# Side-chain edits to a minibinder against a Micromonospora DUF6287 protein

The binding site on this DUF6287 domain-containing protein, from an unclassified Micromonospora, mixes acidic side chains with aromatic and aliphatic ones, many of them on loops. A binder must cover the nonpolar patches without stranding the neighboring carboxylates away from water or a polar partner. The starting design is a 66-residue minibinder that meets the site mainly through the first of its two helices.

Target sequence: MSVRRTWTLLVSLLLVGGCAWGCGPVGPSPHLTQEELAGTWVNDQGATLEVNSDGTFTAAALRACATKDEPLDFEPDSGQGTWELEAPEALSPYQTVNLRFGPPENFAWDDWLADDDEMFFFIGDPDSNERCTFRRK

Starting binder: MPEEIRFALVRLYRKLQILKFNLRFVYDAFAEDPEDPENREAMEIIGELKEITSRDMERVRALLRQ

Here is the predicted structure of the unmutated complex.
């Protein structure tokens, strides 16, 4: 494998905007700390996610907004467990939140996204804004 | 379909959703200067990746409906 070919592919995939002012979504991202994520998050359909500063969570009615046709609702609707906040990434304005339900479920739901204003998961096409969105209570 | 395979396909679908979402940010970064020939080439490549991801999402969803 040629180093020149590998370098070309890597460069074309790793471009990050260098604009100091007015950059779009690729500029510096807002950062959450674990303390900032803690709190009660609600959606307007009645779902709640209580995120505790000790690394635990409690959830209720999480799929309340996922009533669209063909929802992929394999994930738990309610329960409790532990959470982790992933480090921010340069290109995304969001950080990933990992929820582990149980025991006894022992189910990992690691596709939640958060910034300082909202926390959500997708229920449909990301480009069509089909998501369940939670905001601070 | 075995439940463990259904679970794996759901997780795959969720990862494809996140990938498509993140490809949007990469595309928009190049679109900040769309007159740069290197940026236009990158936008074309990223756009093709988004189309492939969308198709794969639909194919995985079709498997889950069986």
């Amino acid at each position: 494998m040629s180093v020149r070919r590998t370098w070309t592919l890597l460069v074309s995939l790793l471009l990050v905007g260098g604009c100091a002012w007015g950059c779009g979504p690729v500029g510096p991202s807002p950062h959450l700390t674990q303390e900032e994520l803690a709190g009660t998050w609600v959606n307007d359909q009645g779902a709640t996610l209580e995120v505790n500063s000790d690394g635990t969570f409690t959830a209720a009615a999480l799929r309340a907004c996922a009533t669209k046709d063909e929802p992929l609702d394999f994930e738990p609707d309610s329960g409790q467990g532990t959470w982790e906040l992933e480090a921010p990434e340069a290109l995304s304005p969001y950080q990933t939140v990992n929820l582990r339900f149980g025991p006894p479920e022992n189910f990992a739901w690691d596709d939640w996204l958060a910034d300082d204003d909202e926390m959500f998961f997708f229920i449909g096409d990301p480009d069509s804004n089909e998501r369940c969105t939670f905001r601070r209570k | 379909m075995p439940e463990e395979i259904r679970f794996a396909l759901v997780r795959l679908y969720r990862k494809l959703q996140i990938l498509k979402f993140n490809l949007r940010f990469v595309y928009d970064a190049f679109a900040e200067d769309p007159e740069d020939p290197e940026n236009r080439e990158a936008m074309e490549i990223i756009g093709e990746l988004k189309e492939i991801t969308s198709r794969d999402m639909e194919r995985v969803r079709a498997l889950l409906r069986q």

Nothing here was tested at the bench, and all structures and binding effects are computed. Each mutant is made from, and compared with, the reference, the top-ranked design at that point. Edits always refer to binder residues.

## 1. K15E

K15E is predicted to be neutral. Binder K15, on helix 1, forms salt bridges with target D110 and D111, whereas the glutamate only grazes D111. The binder repositions, and new contacts elsewhere may offset the lost pairing. The starting design remains the reference.

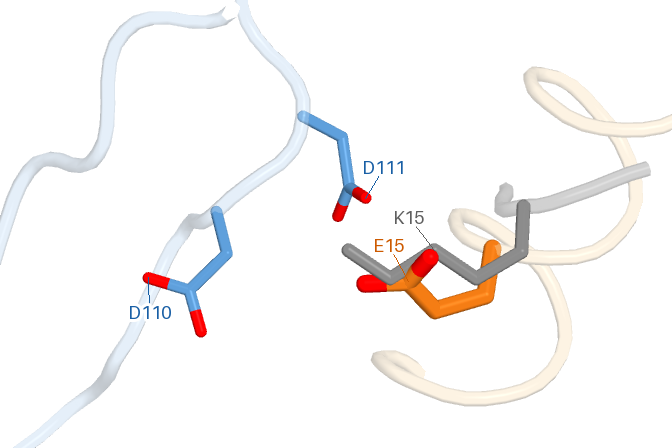
K15E beside target D110 and D111, with the old side chain in gray, the new one in orange and target residues in blue. These views use one predicted model apiece and draw its polar contacts as dashes; the text goes by what most predictions agree on, which may be fewer bonds.

## 2. Q17M

Q17M leaves predicted affinity essentially unchanged. The helix 1 glutamine lies against target F122 and P126 and hydrogen bonds to the G124 backbone. Methionine loses that bond but touches the same residues in a shifted pose, suggesting that flexible nonpolar packing can substitute. The edit is not kept.

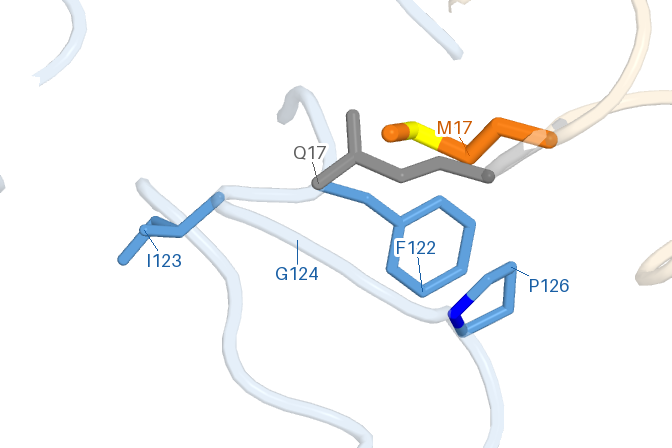
Q17M with target F122, I123, G124 and P126.

## 3. K20P + F25Q + R65H

K20P + F25Q + R65H ranks worse and is discarded. Proline removes the salt bridges from binder K20 to target D125 and D127 and may distort helix 1. Binder F25 covers the target loop from L91 to Y94, which glutamine hardly reaches. On helix 2, H65 adds only a marginal contact with target D69. Either helix 1 edit could explain the decline.

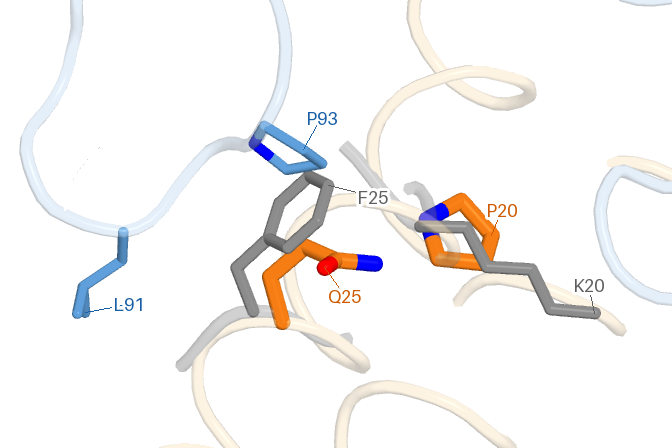
F25Q and K20P with target L91 and P93, the old binder overlaid on the new pose.

## 4. R11G + R14K

Predicted affinity decreases with R11G + R14K, so neither is retained. Glycine gives up binder R11's salt bridge to target D110 and its hydrogen bond to the A108 backbone, and it favors a helix less. Lysine at position 14 preserves the salt bridge to target E75 and adds one to D111. The glycine is therefore the likelier cause, although it is not tested alone.

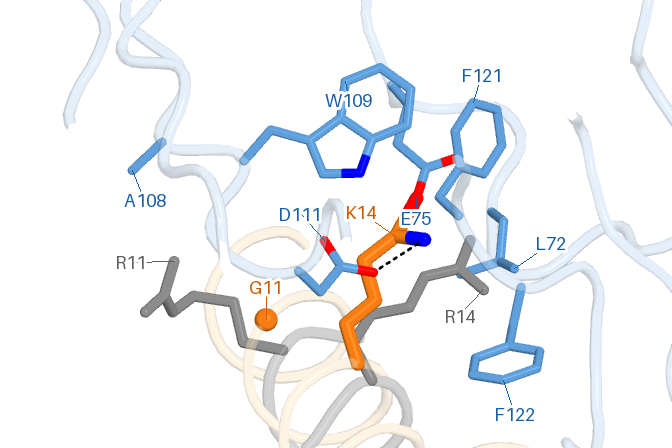
R14K and R11G among target residues including E75, A108, W109 and D111.

## 5. I18Y

I18Y is computed to be neutral and is set aside. Binder I18, midway along helix 1, rests on target L113 and F122. Tyrosine keeps L113, exchanges F122 for D111, and hydrogen bonds to target E89 and T96. The new bonds may only repay the cost of removing water from these polar groups.

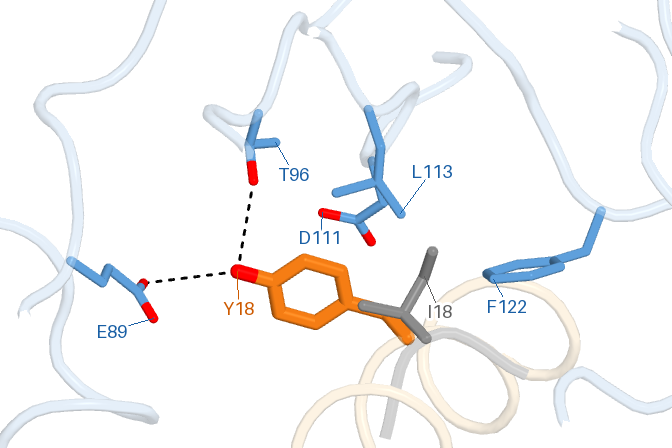
I18Y with target E89, T96, D111, L113 and F122.

## 6. Q17F + K20F + F30Y

Q17F + K20F + F30Y is predicted to be strongly deleterious and is dropped. The complex cannot be modelled reliably, so the new contacts are unknown. Phenylalanines can supply neither binder Q17's hydrogen bond to target G124 nor K20's salt bridges to target D125 and D127, and they may crowd this segment. Binder F30 has no consistent target contact to lose.

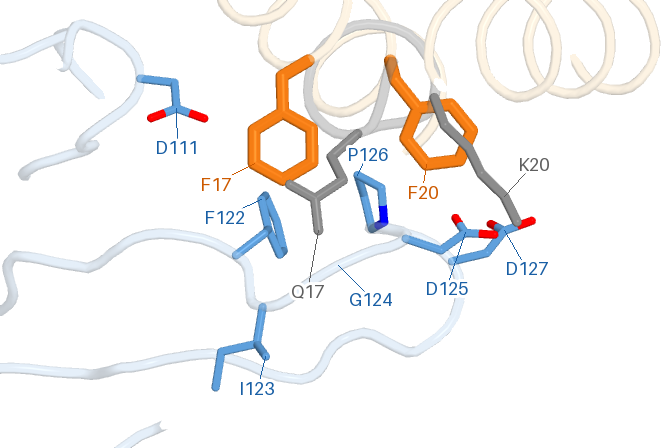
Q17F and K20F near target D111 and the segment from F122 to D127.

## 7. F21I + F25I

F21I + F25I is computed to be unfavorable, and the reference stands. Binder F21 spans a nonpolar patch formed by target Y94, L113, F120, F122 and P126, of which isoleucine reaches only F122 and P126. I25 retains target L91 and S92 but loses P93 and Y94. Both replacements are hydrophobic, so reach and shape probably matter at one or both positions.

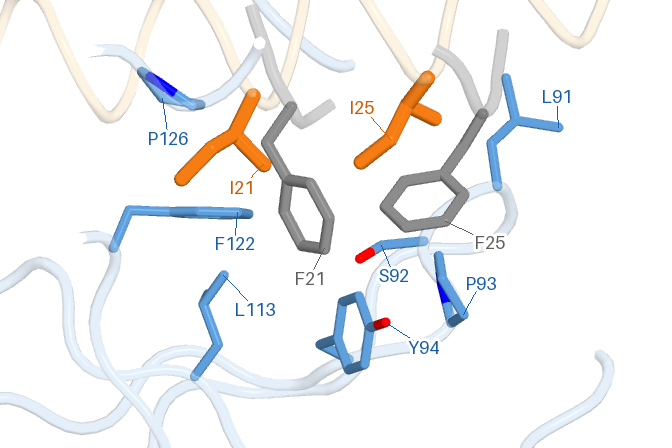
F21I and F25I with target L91 to Y94, L113, F122 and P126.

## 8. R14L

With R14L, predicted affinity decreases, and the edit is rejected. Leucine contacts target F107, W109 and D111 but cannot replace the arginine's salt bridge to E75. As the binder moves, its I18 also loses target F122 and its F21 loses F120. Nonpolar contact appears to be a poor trade for a positive charge between these acids.

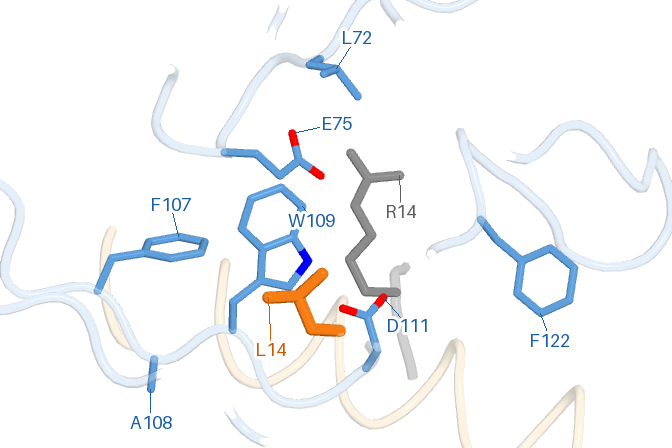
R14L among target residues including E75, F107, W109 and D111.

## 9. L64Y

L64Y is predicted to be beneficial and becomes the reference. The leucine, near the end of helix 2, makes no lasting target contact. The longer tyrosine reaches target D73 and F74, and neighboring binder R65 gains a salt bridge to D73. An aromatic ring with a polar tip plausibly suits this partly aromatic, partly acidic loop.

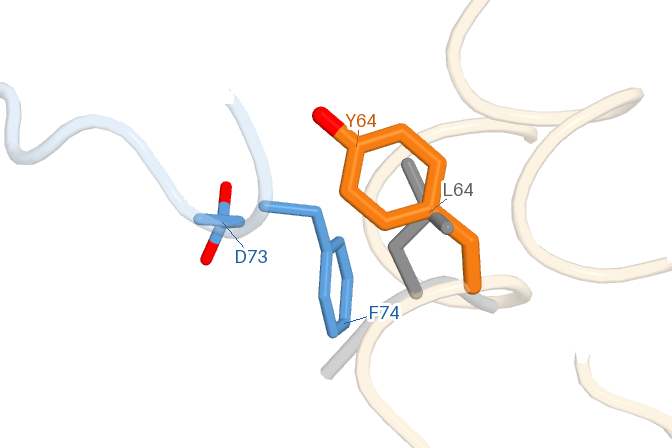
L64Y with target D73 and F74, the old binder overlaid on the new pose.

## 10. E38F + E41D

E38F + E41D ranks level with the reference and is not adopted. Neither helix 2 position engages the target before or after the change, which is consistent with the lack of effect.

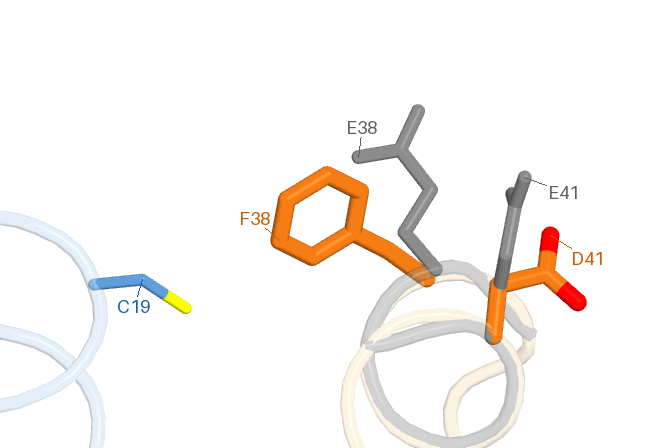
E38F and E41D with target C19, the old binder overlaid on the new pose.

## 11. K20R + F21I + E38Y

K20R + F21I + E38Y is predicted to be deleterious and is not carried forward. Binder R20 preserves the salt bridges to target D125 and D127, and position 38 stays off the interface. Binder I21 again loses target Y94 and L113. This repeats the pattern of mutant 7 and points to the missing ring, without isolating it.

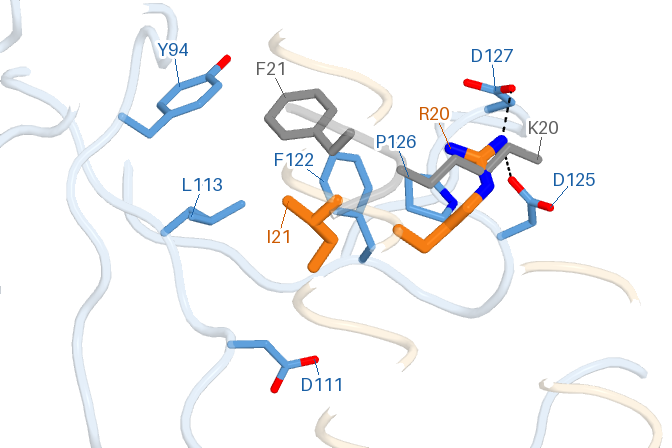
F21I and K20R with target residues including Y94, L113, F122, D125 and D127.

## 12. Q17H + N39Y + I45V

Predicted affinity decreases sharply with Q17H + N39Y + I45V, and the reference is unchanged. Binder H17 keeps the hydrogen bond to target G124 and the contact with P126 but loses F122. Binder I18 also loses F122, and F21 loses P126. Positions 39 and 45, on helix 2, touch the target in neither design. A rigid ring at 17 may disturb nearby packing, but the contacts do not account for so large a drop.

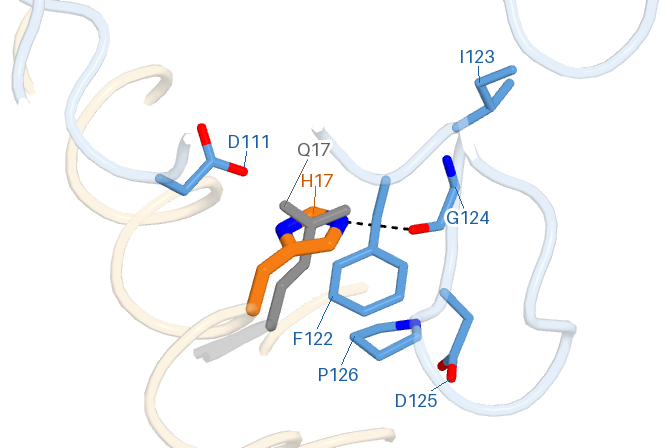
Q17H with target D111 and the segment from F122 to P126.

## 13. F21P

F21P ranks worse and is discarded. Proline still meets target Y94, F122 and P126 but loses L113, and the binder settles differently. Position 21 is isolated here, although lost ring surface cannot be separated from proline's tendency to bend a helix.

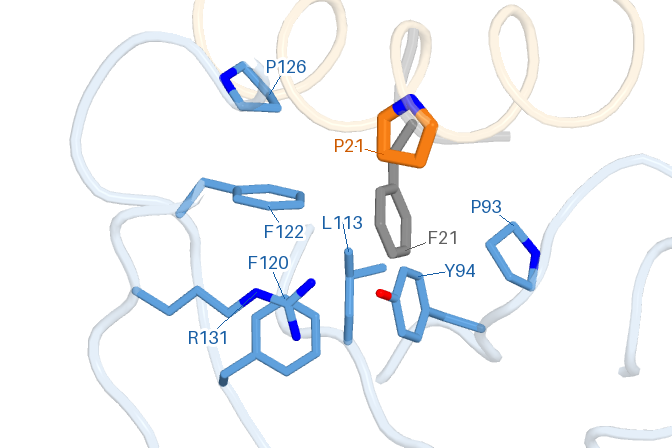
F21P among target residues including Y94, L113, F122 and P126.

## 14. F7R + I18V + F25H

Predicted affinity increases with F7R + I18V + F25H, and this mutant becomes the reference. Each edited helix 1 residue touches less of the target: R7 keeps F107 but loses F74, V18 keeps L113 and F122 but loses D111, and H25 keeps only P93. In the adjusted pose, binder V10 gains target E75 and F107, and binder R11 also gains F107. Better seating of the helix or added positive charge near an acidic surface may help, but no single edit can be credited.

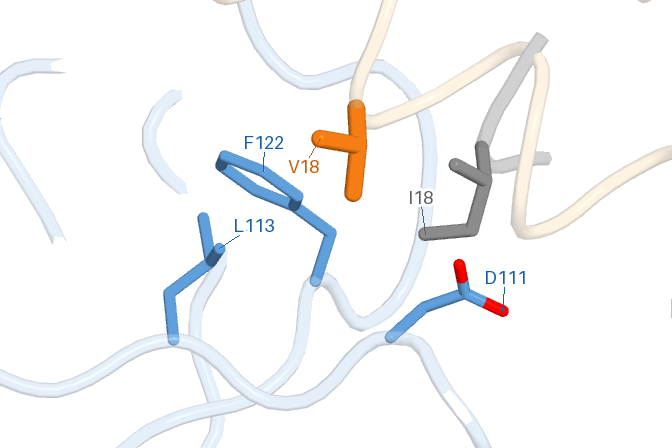
I18V with target D111, L113 and F122.

## 15. L12Y + R65K

L12Y + R65K has no appreciable effect on predicted affinity and is not kept. Position 12, on helix 1, remains out of contact. In the reference, binder R65 now pairs with target E70 and hydrogen bonds to the D69 backbone, whereas lysine merely brushes P71 and F74. Binder R61 picks up a bond to the D69 backbone, which may compensate.

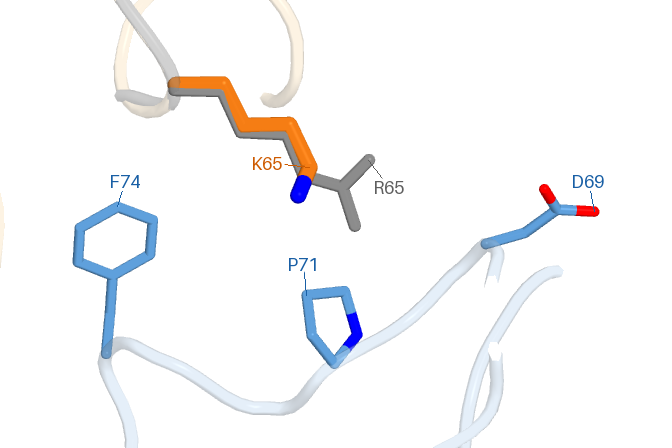
R65K with target D69, P71 and F74, the old binder overlaid on the new pose.

## 16. V10K + A29I

V10K + A29I is computed to be favorable and replaces the reference. Binder V10 touches target F74, E75 and F107. Lysine gives up F107, keeps F74 and forms salt bridges with E70 and E75, a good match for its hydrocarbon stem and charged tip. At the far end of helix 1, I29 loses the alanine's contact with target W21. The lysine is the more plausible source of the gain, though the edits are not separated and the binder also moves.

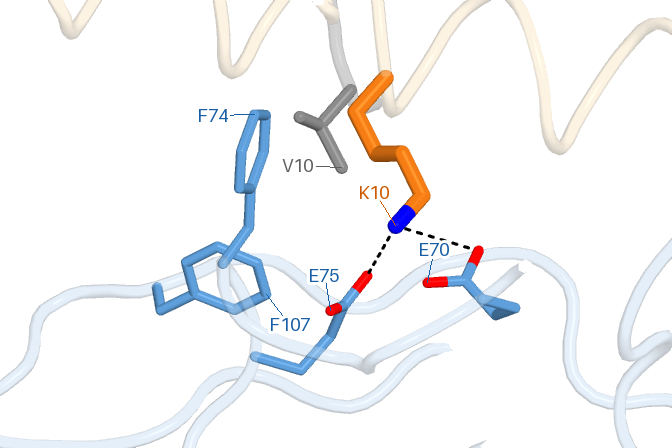
V10K with target E70, F74, E75 and F107.

## 17. K10R

K10R is predicted to be neutral, so lysine stays. Arginine reproduces the salt bridges to target E70 and E75 and the contact with F74. Either long cation appears to serve.

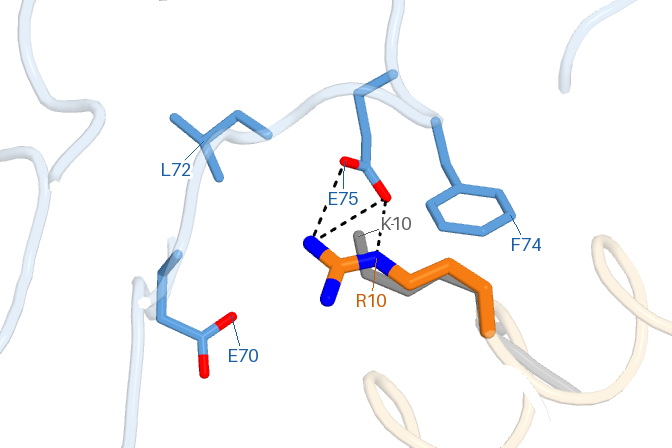
K10R with target E70, L72, F74 and E75.

## 18. R65E

R65E ranks about the same as the reference and is not adopted. Glutamate abandons the arginine's bonds to target E70 and the D69 backbone. Together with mutant 15, this suggests that those bonds contribute little, perhaps because the helix end is mobile and exposed to water.

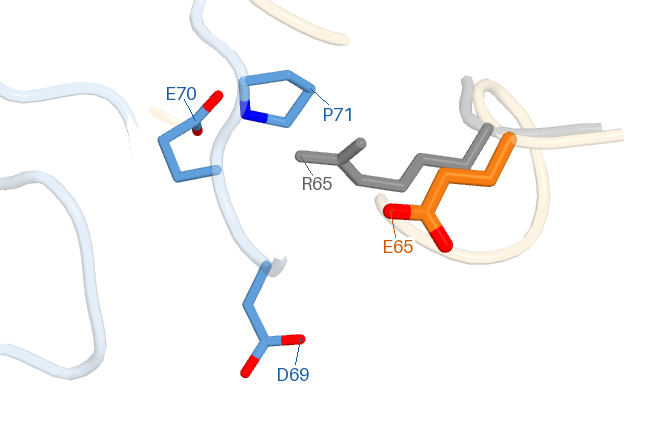
R65E with target D69, E70 and P71.

## Final design and site requirements

The best design is mutant 16, which carries F7R + V10K + I18V + F25H + A29I + L64Y. It ranks far better than the starting design, and its interface is modelled with confidence.

Final binder: MPEEIRRALKRLYRKLQVLKFNLRHVYDIFAEDPEDPENREAMEIIGELKEITSRDMERVRALYRQ

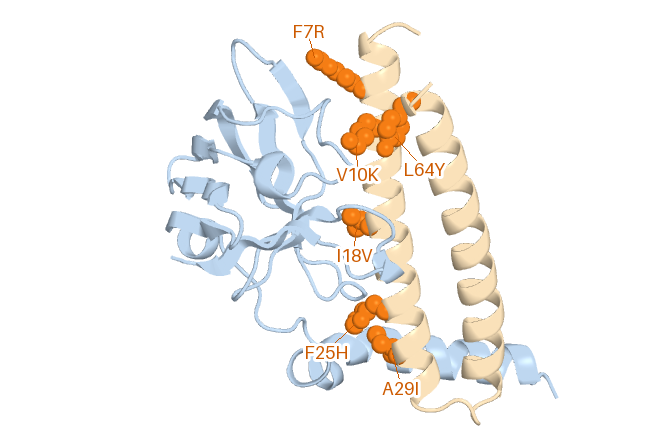
The final complex, with the target in pale blue, the binder in pale orange and side chains that differ from the start as orange spheres.

The predictions favor a positively charged helix 1 face around a nonpolar center. Long cations suit binder position 10 (facing target E70 and E75), 11 (D110), 14 (E75) and 20 (D125 and D127), although only position 14 is tested by removing the charge alone. At the center, they favor phenylalanine at 21, against target Y94, L113, F122 and P126, with a flexible glutamine or methionine at 17. Position 18 accepts several sizes of side chain near target L113. On helix 2, tyrosine at 64 extends the interface to target F74.

The predictions argue against leucine at 14 and proline at 21. With less certainty, because the edits come in groups, they also disfavor glycine at 11, rings at 17, proline or phenylalanine at 20 and isoleucine at 21. Not every modelled salt bridge needs preserving, since positions 15 and 65 each tolerate charge reversal.